# Nanobody variants against a SpoVT-AbrB domain-containing protein

The target is a SpoVT-AbrB domain-containing protein from Fictibacillus.

Target sequence: MIVECDKYYMPRKNRVLLLPIQWREEFNISENDLLSVHKENNRIIITKKKNTTGFSPKFIKINKKGVITIPKAIDDELECCLHQLYINQDENSFLVVPVTTEKSS

Starting nanobody, numbered sequentially along the chain: QVQLVESGGGMVQPGGSLRLSCAASGFTFSRSSMSWVRRAPGKGPEWVSTIFKAGGLISYADSVKGRFTISRDNAKNTLYLQMNSLKPEDTALYYCARTRVRGLIQYYDHWGQGTQVTVSS

Here is the predicted structure of the unmutated complex.
Amino acid sequence: MIVECDKYYMPRKNRVLLLPIQWREEFNISENDLLSVHKENNRIIITKKKNTTGFSPKFIKINKKGVITIPKAIDDELECCLHQLYINQDENSFLVVPVTTEKSS
Amino acid sequence: QVQLVESGGGMVQPGGSLRLSCAASGFTFSRSSMSWVRRAPGKGPEWVSTIFKAGGLISYADSVKGRFTISRDNAKNTLYLQMNSLKPEDTALYYCARTRVRGLIQYYDHWGQGTQVTVSS
Repeated sequence: MIVECDKYYMPRKNRVLLLPIQWREEFNISENDLLSVHKENNRIIITKKKNTTGFSPKFIKINKKGVITIPKAIDDELECCLHQLYINQDENSFLVVPVTTEKSS
Repeated sequence: QVQLVESGGGMVQPGGSLRLSCAASGFTFSRSSMSWVRRAPGKGPEWVSTIFKAGGLISYADSVKGRFTISRDNAKNTLYLQMNSLKPEDTALYYCARTRVRGLIQYYDHWGQGTQVTVSS
């Protein structure tokens, strides 16, 4: 099940993202936990699970307020547009996904 | 004025296929998450599928997974539902809805008049 969150992220700004407490509790994520972060296509995938089979994801800490900092190397590769936070409940992961922008409506 | 107009409903035998369309106007379609919701006779509304404004993200109700495909054409401001392997249980009035989220709540702020799908032998 994919869940849309009312949280947004703009690349090449402060690289700060708040993970909602309800989902942190669902995924058993606490202060100072290490989270793996990687880019897959046009998405950032953030999860507590660690891959031990030779994959080398970037790792970040989450603070007591639930805030993470997206690594600069990953942020630099993102399309320069608004992104939105989603939940993949089946994978216990957070997704940061570009939102389609239309020039006129 | 937000408008959503569903079409493509009809009568079909079990195992048949239909493709529903929803023409959208009065808002920025490409920046909106969109859902199909159905109402069977004597029942309340049932969520069918959502296509999110973040491209490529889609969710389906378990009852339709593998049989229905939601899609959108942002250039034509049109939402689609391809329905295959139709069952009598799929008989309902199908609504296209604009989907919003505020805080922890997902809701529909606009929907059309619906299009009738009837599956019977």

The structures and binding outcomes here are all predictions, with no experimental measurements behind them.

1. What does R31Y, in the binder's CDR1, do to the starting design? Predicted binding is improved. R31 only grazes target T100 and E102, whereas Y31 rests against target T100 and T101. A broad, rigid ring probably suits these threonines better than a flexible, charged chain. This variant becomes the baseline, the design on which further edits are made and judged.

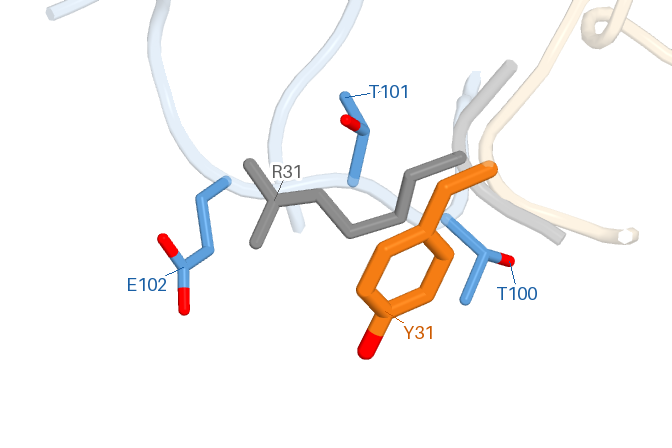
R31Y, with the old side chain in gray, the new one in orange, and target T100, T101 and E102 in blue. In every panel, a dashed line is a polar contact in that particular model; the description keeps to bonds found in a majority of the models.

2. How does the hydrophobic edit K53I in CDR2 fare? Predicted affinity is far lower. K53 forms a salt bridge with target E4, hydrogen-bonds to target Q84 and lies against target V99. With isoleucine, the binder cannot be placed reliably on the target, probably because a hydrocarbon side chain supplies neither the charge nor the hydrogen bond. K53 stays.

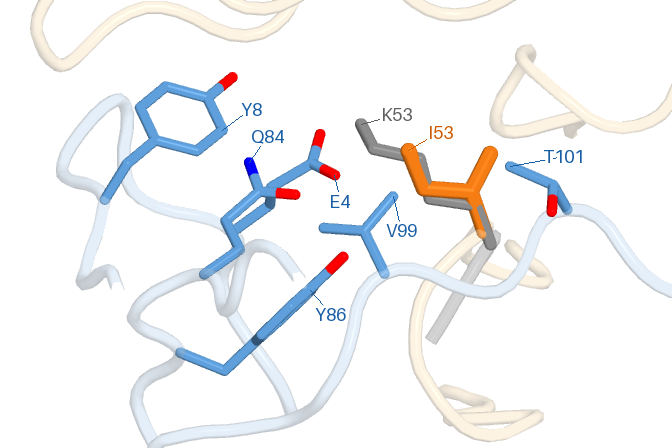
K53I beside target E4, Y8, Q84, Y86 and V99.

3. What follows when G55E in CDR2 is paired with L104Y in CDR3? The pair is predicted to strengthen binding. Binder position 55 hydrogen-bonds to target R43 through its backbone both before and after. L104 hardly reaches target Q22, but the larger Y104 lies against Q22 and W23 in a target helix, and binder G103 gains a backbone-to-backbone hydrogen bond with target D6. The ring's added surface is a plausible cause, though this step cannot separate the edits. Both enter the baseline.

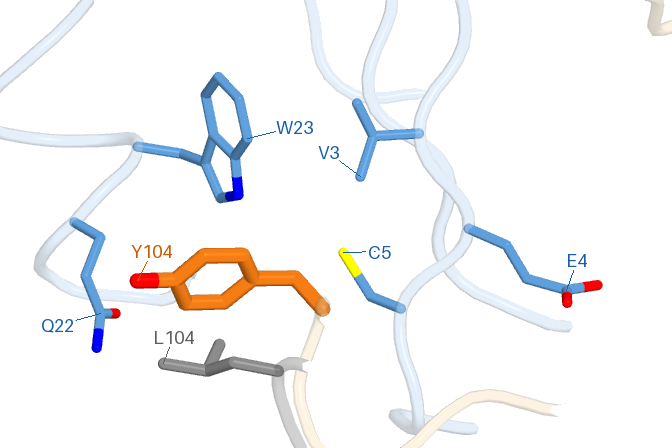
L104Y with target V3, E4, C5, Q22 and W23.

4. Does the smaller, polar side chain of I58S in CDR2 matter? Predicted binding is essentially unchanged. Either residue only brushes target I2, so this side chain seems to contribute little. Binder K53 loses its contact with target V99 at no evident cost. The baseline keeps I58.

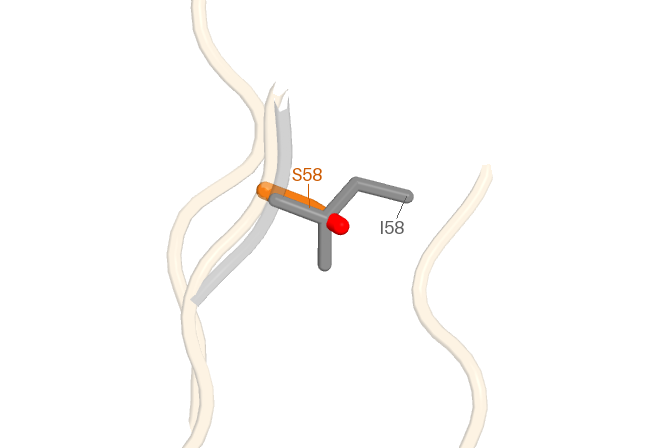
I58S, with no target residue near enough to be drawn.

5. What comes of introducing threonines with A54T in CDR2 and V101T in CDR3? Predicted binding is greatly reduced. T54 keeps alanine's contacts with target Y86 and V97 and adds a hydrogen bond to Y86. T101 keeps valine's contacts with target E4, C5 and D6 and adds a hydrogen bond to E4. However, binder L57 parts from target R43, and binder Y104 from target W23. The new bonds may not repay the cost of taking hydroxyls out of water and disturbing the packing. Neither edit can be blamed alone, and neither is kept.

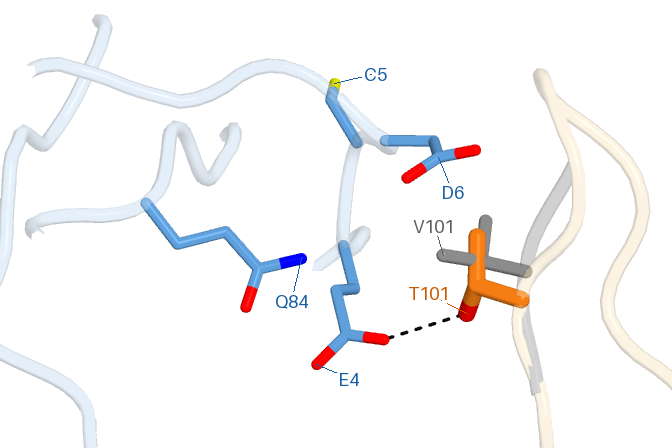
V101T near target E4, C5, D6 and Q84.

6. What is the effect of adding a ring to CDR2 with G56Y? The variant ranks far lower. G56 lightly touches target R43, while Y56 finds no lasting partner. Binder E55 and L57 both lose their hold on target R43, and binder V101 leaves target C5, although binder Y104 picks up target P20. Glycine may permit a loop shape that tyrosine cannot adopt. G56 is retained.

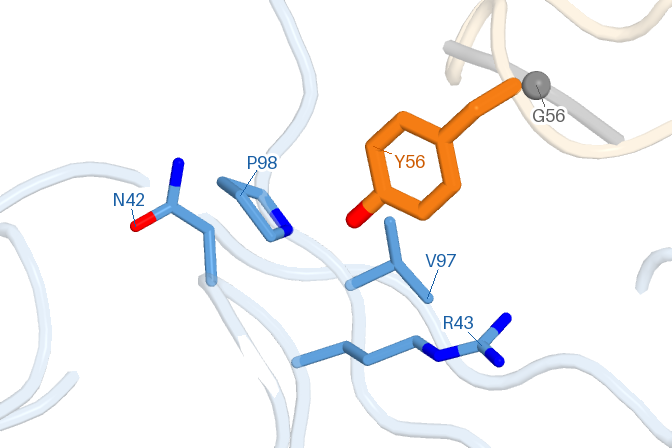
G56Y with target N42, R43, V97 and P98.

7. How does K53R, which exchanges one positive side chain for another, compare? It is predicted to be about neutral. R53 preserves the salt bridge to target E4 and the hydrogen bond to target Q84, trading contact with target V99 for a hydrogen bond to target Y8. Together with step 2, this suggests that the position needs a long, positive hydrogen-bond donor. The baseline keeps lysine.

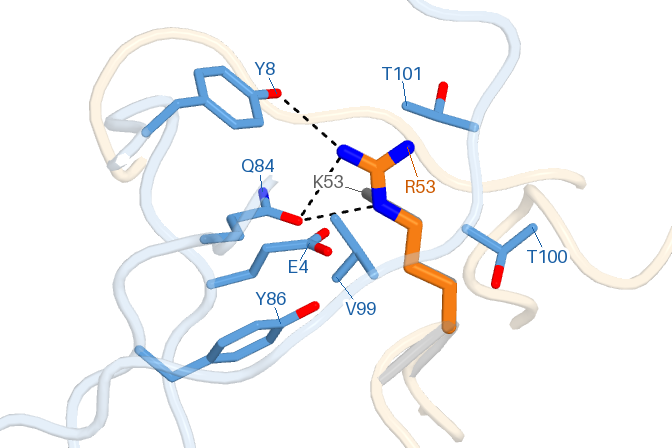
K53R among target E4, Y8, Q84, Y86 and V99.

8. What difference does the extra methyl group of S33T in CDR1 make? Predicted affinity is lower. Both residues hydrogen-bond to target E4, so the direct contact does not explain the drop. Farther away, binder G103 changes how it bonds to target D6, and binder Y104 loses target W23. A branched side chain may nudge the binder's seating. Serine stays.

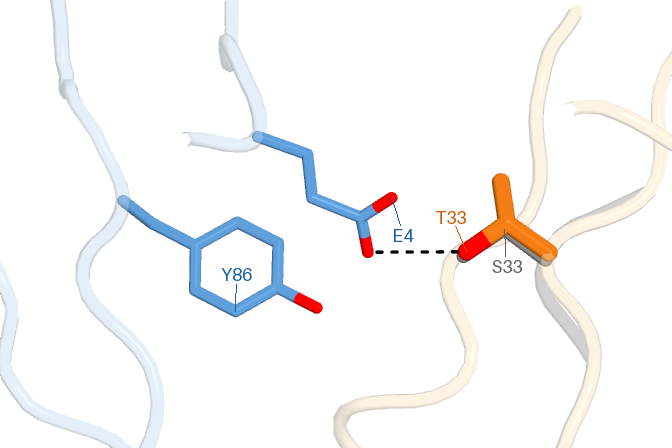
S33T next to target E4 and Y86.

9. What happens when Y31N replaces a CDR1 ring with a small amide? The edit is predicted to weaken binding sharply. In the current baseline, Y31 spans target T100, T101 and E102. N31 still meets the threonines and even hydrogen-bonds to the backbone of T101, but it gives up E102, while binder Y104 exchanges target W23 for P20. Broad coverage appears to be worth more here than an added hydrogen bond. Y31 remains.

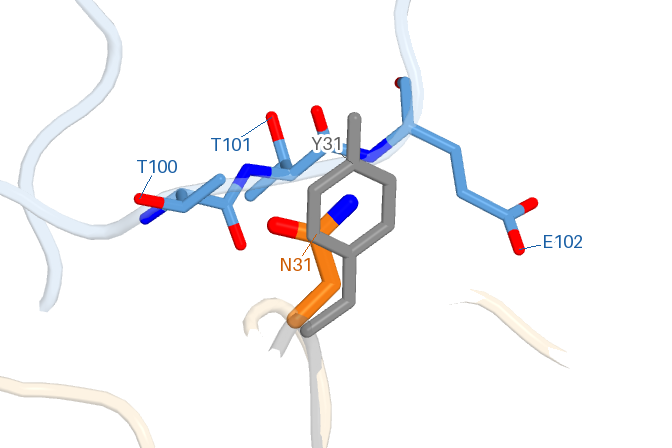
Y31N alongside target T100, T101 and E102.

10. How does the design respond to S33K in CDR1 with G103Q in CDR3? Predicted binding is much reduced. In the baseline, S33 hydrogen-bonds to target E4, and G103 pairs its backbone with that of target D6. The variant yields no trustworthy complex in which to trace new contacts. Lysine might seem a match for the acidic E4, but step 8 hints that room is limited, and glutamine could also distort CDR3. Either edit or both may be responsible, and both are dropped.

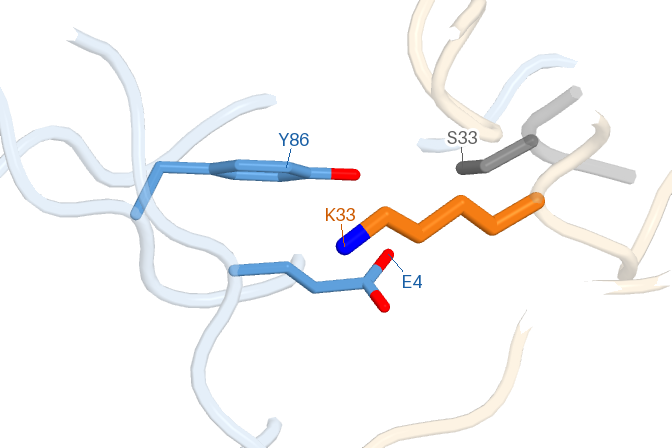
S33K with target E4 and Y86.

11. Where does S59F, in CDR2, rank? It ranks far lower than the baseline. S59 hydrogen-bonds to the backbone of I2 in a target strand, and with F59 the binding arrangement becomes uncertain. Phenylalanine has no hydroxyl to make that bond and is probably too bulky to sit so near the strand. S59 is kept.

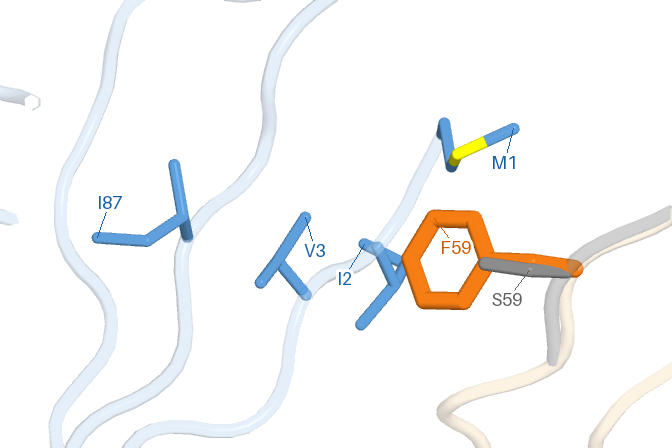
S59F, with the variant laid onto the earlier design's pose, near target M1, I2, V3 and I87.

12. What does the larger side chain of S32Y bring to CDR1? Predicted affinity is higher. S32 has no consistent contact with the target, whereas Y32 hydrogen-bonds to target E102. Binder K53 also settles against target T101. Tyrosine probably carries its hydroxyl out to a carboxylate that serine cannot reach. S32Y joins the baseline.

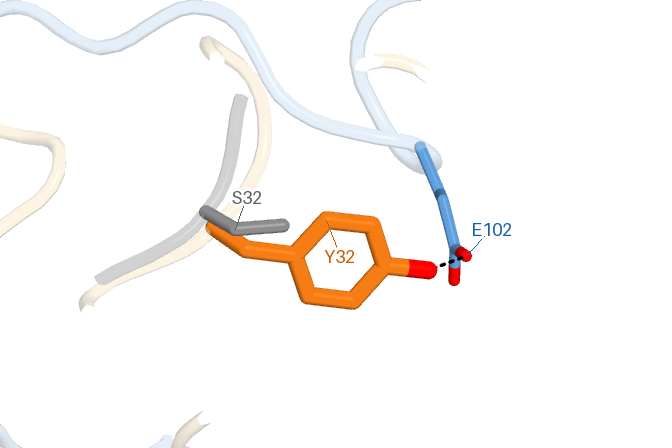
S32Y and target E102.

13. What results from the aliphatic pair Y31L in CDR1 and S59V in CDR2? It is predicted to be strongly deleterious. L31 touches target T100, T101 and E102, as tyrosine does. V59 leans on target M1 and I2 but lacks serine's hydrogen bond to the I2 backbone. Binder K53 also loses target T101, and binder Y104 loses target W23. The missing hydroxyl at 59 would fit step 11, though removing the ring at 31 may count too. Neither edit is carried forward.

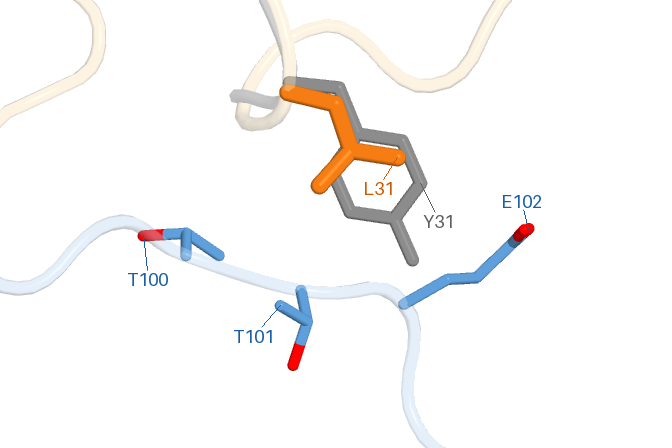
Y31L beside target T100, T101 and E102.

14. Does removing just the hydroxyl, with Y31F, alter the outcome? Predicted binding is about the same. F31 covers the same target stretch, T100 to E102, and adds a hydrogen bond from its own backbone to T101. Given the results for arginine and asparagine, the ring seems to be the useful part of tyrosine here. The baseline retains Y31.

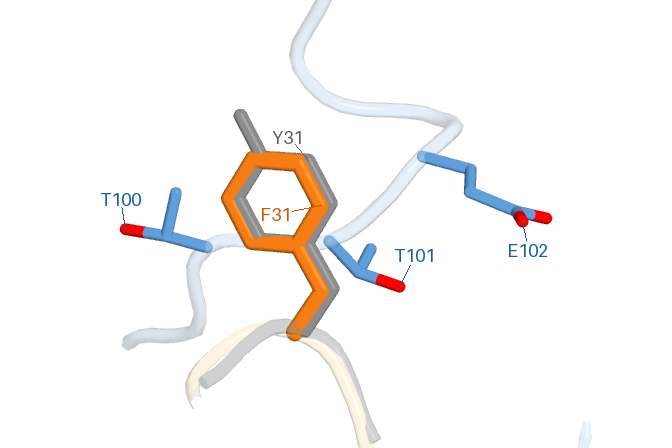
Y31F with target T100, T101 and E102.

15. What do K53D in CDR2 and Y104T in CDR3 do together? They are predicted to weaken binding greatly, and no dependable bound structure emerges. Aspartate puts a negative charge where K53 pairs with target E4, which probably causes repulsion. Threonine removes the ring of Y104, which in this baseline lies against target Q22 and W23 and hydrogen-bonds to Q22. The share of each edit is unknown, and both are discarded.

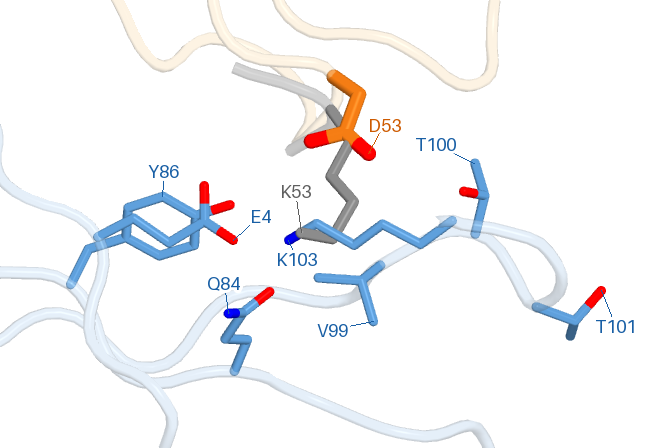
K53D near target E4, Q84, Y86, T101 and K103.

16. How does K53R fare when combined with V101I in CDR3? Predicted binding is reduced. R53 keeps lysine's links to target E4 and Q84, gains target Y8 and V99, and leaves target T101. I101 meets target E4, C5 and D6 just as valine does, but binder G103 alters its bond to D6 and binder Y104 slips off target W23. Since K53R is neutral in step 7, crowding by isoleucine is the likelier cause, although that step uses an earlier baseline. The pair is not kept.

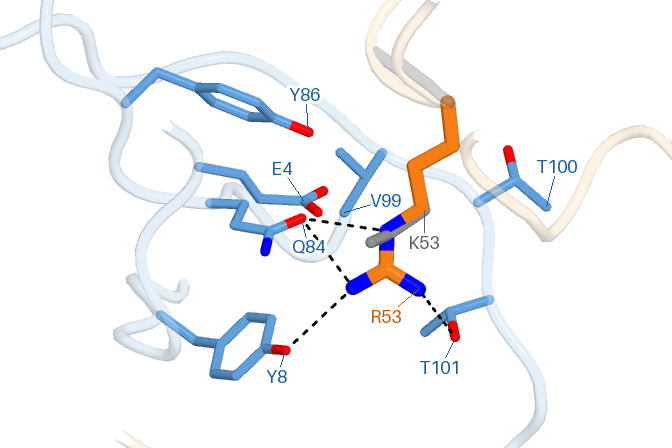
K53R with target E4, Y8, Q84, V99 and T101.

17. What changes when Y104F takes the hydroxyl off this CDR3 ring? Predicted affinity is practically unchanged. F104 forgoes the hydrogen bond to target Q22 but still rests on target Q22 and W23, suggesting that ring packing matters more than that bond. Y104 stays in the baseline.

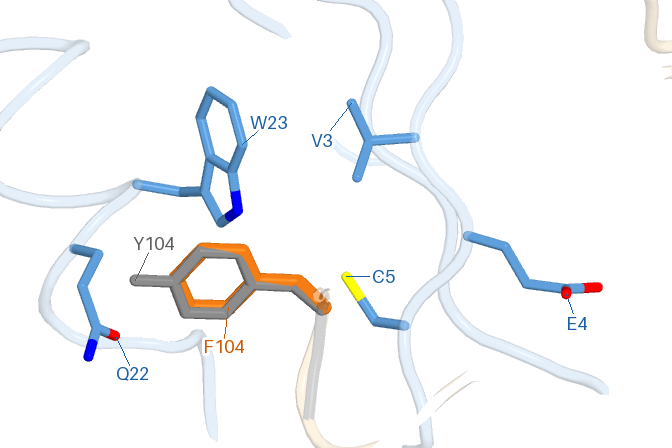
Y104F beside target V3, E4, C5, Q22 and W23.

The best design overall is the baseline from step 12, which carries R31Y, S32Y, G55E and L104Y. It ranks far higher than the start, and its interface is predicted with confidence.

Final nanobody: QVQLVESGGGMVQPGGSLRLSCAASGFTFSYYSMSWVRRAPGKGPEWVSTIFKAEGLISYADSVKGRFTISRDNAKNTLYLQMNSLKPEDTALYYCARTRVRGYIQYYDHWGQGTQVTVSS

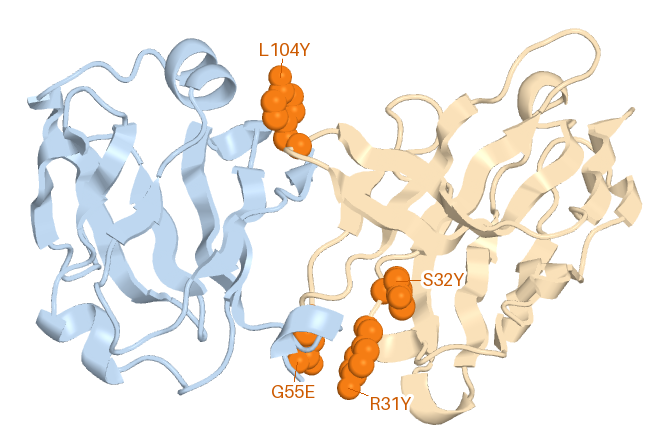
The whole final complex, with the target in pale blue, the binder in pale orange and the side chains that differ from the start as orange spheres.

The predictions favor a binder that fits closely along the target's N-terminal residues. Around target E4, they prefer lysine or arginine at binder position 53, a small serine at 33 and probably valine at 101. Binder S59 and G103 hold the target's backbone at I2 and D6. Binder W47, F52, A54 and L57 provide packing across target M1, I2, Y86 and V97, while the backbone of binder position 55, next to a flexible G56, engages target R43.

Around this core, the predictions favor aromatic side chains: tyrosine or phenylalanine at binder position 31 against target T100 to E102, tyrosine at 32 to reach target E102, and probably either ring at 104 against target Q22 and W23. They disfavor removing the binder's positive charge at 53 or adding bulk at 33, 56 or 59. They also warn against gaining hydrogen bonds at the expense of packing, since several variants with new bonds lose contact with target W23 and have lower predicted affinity.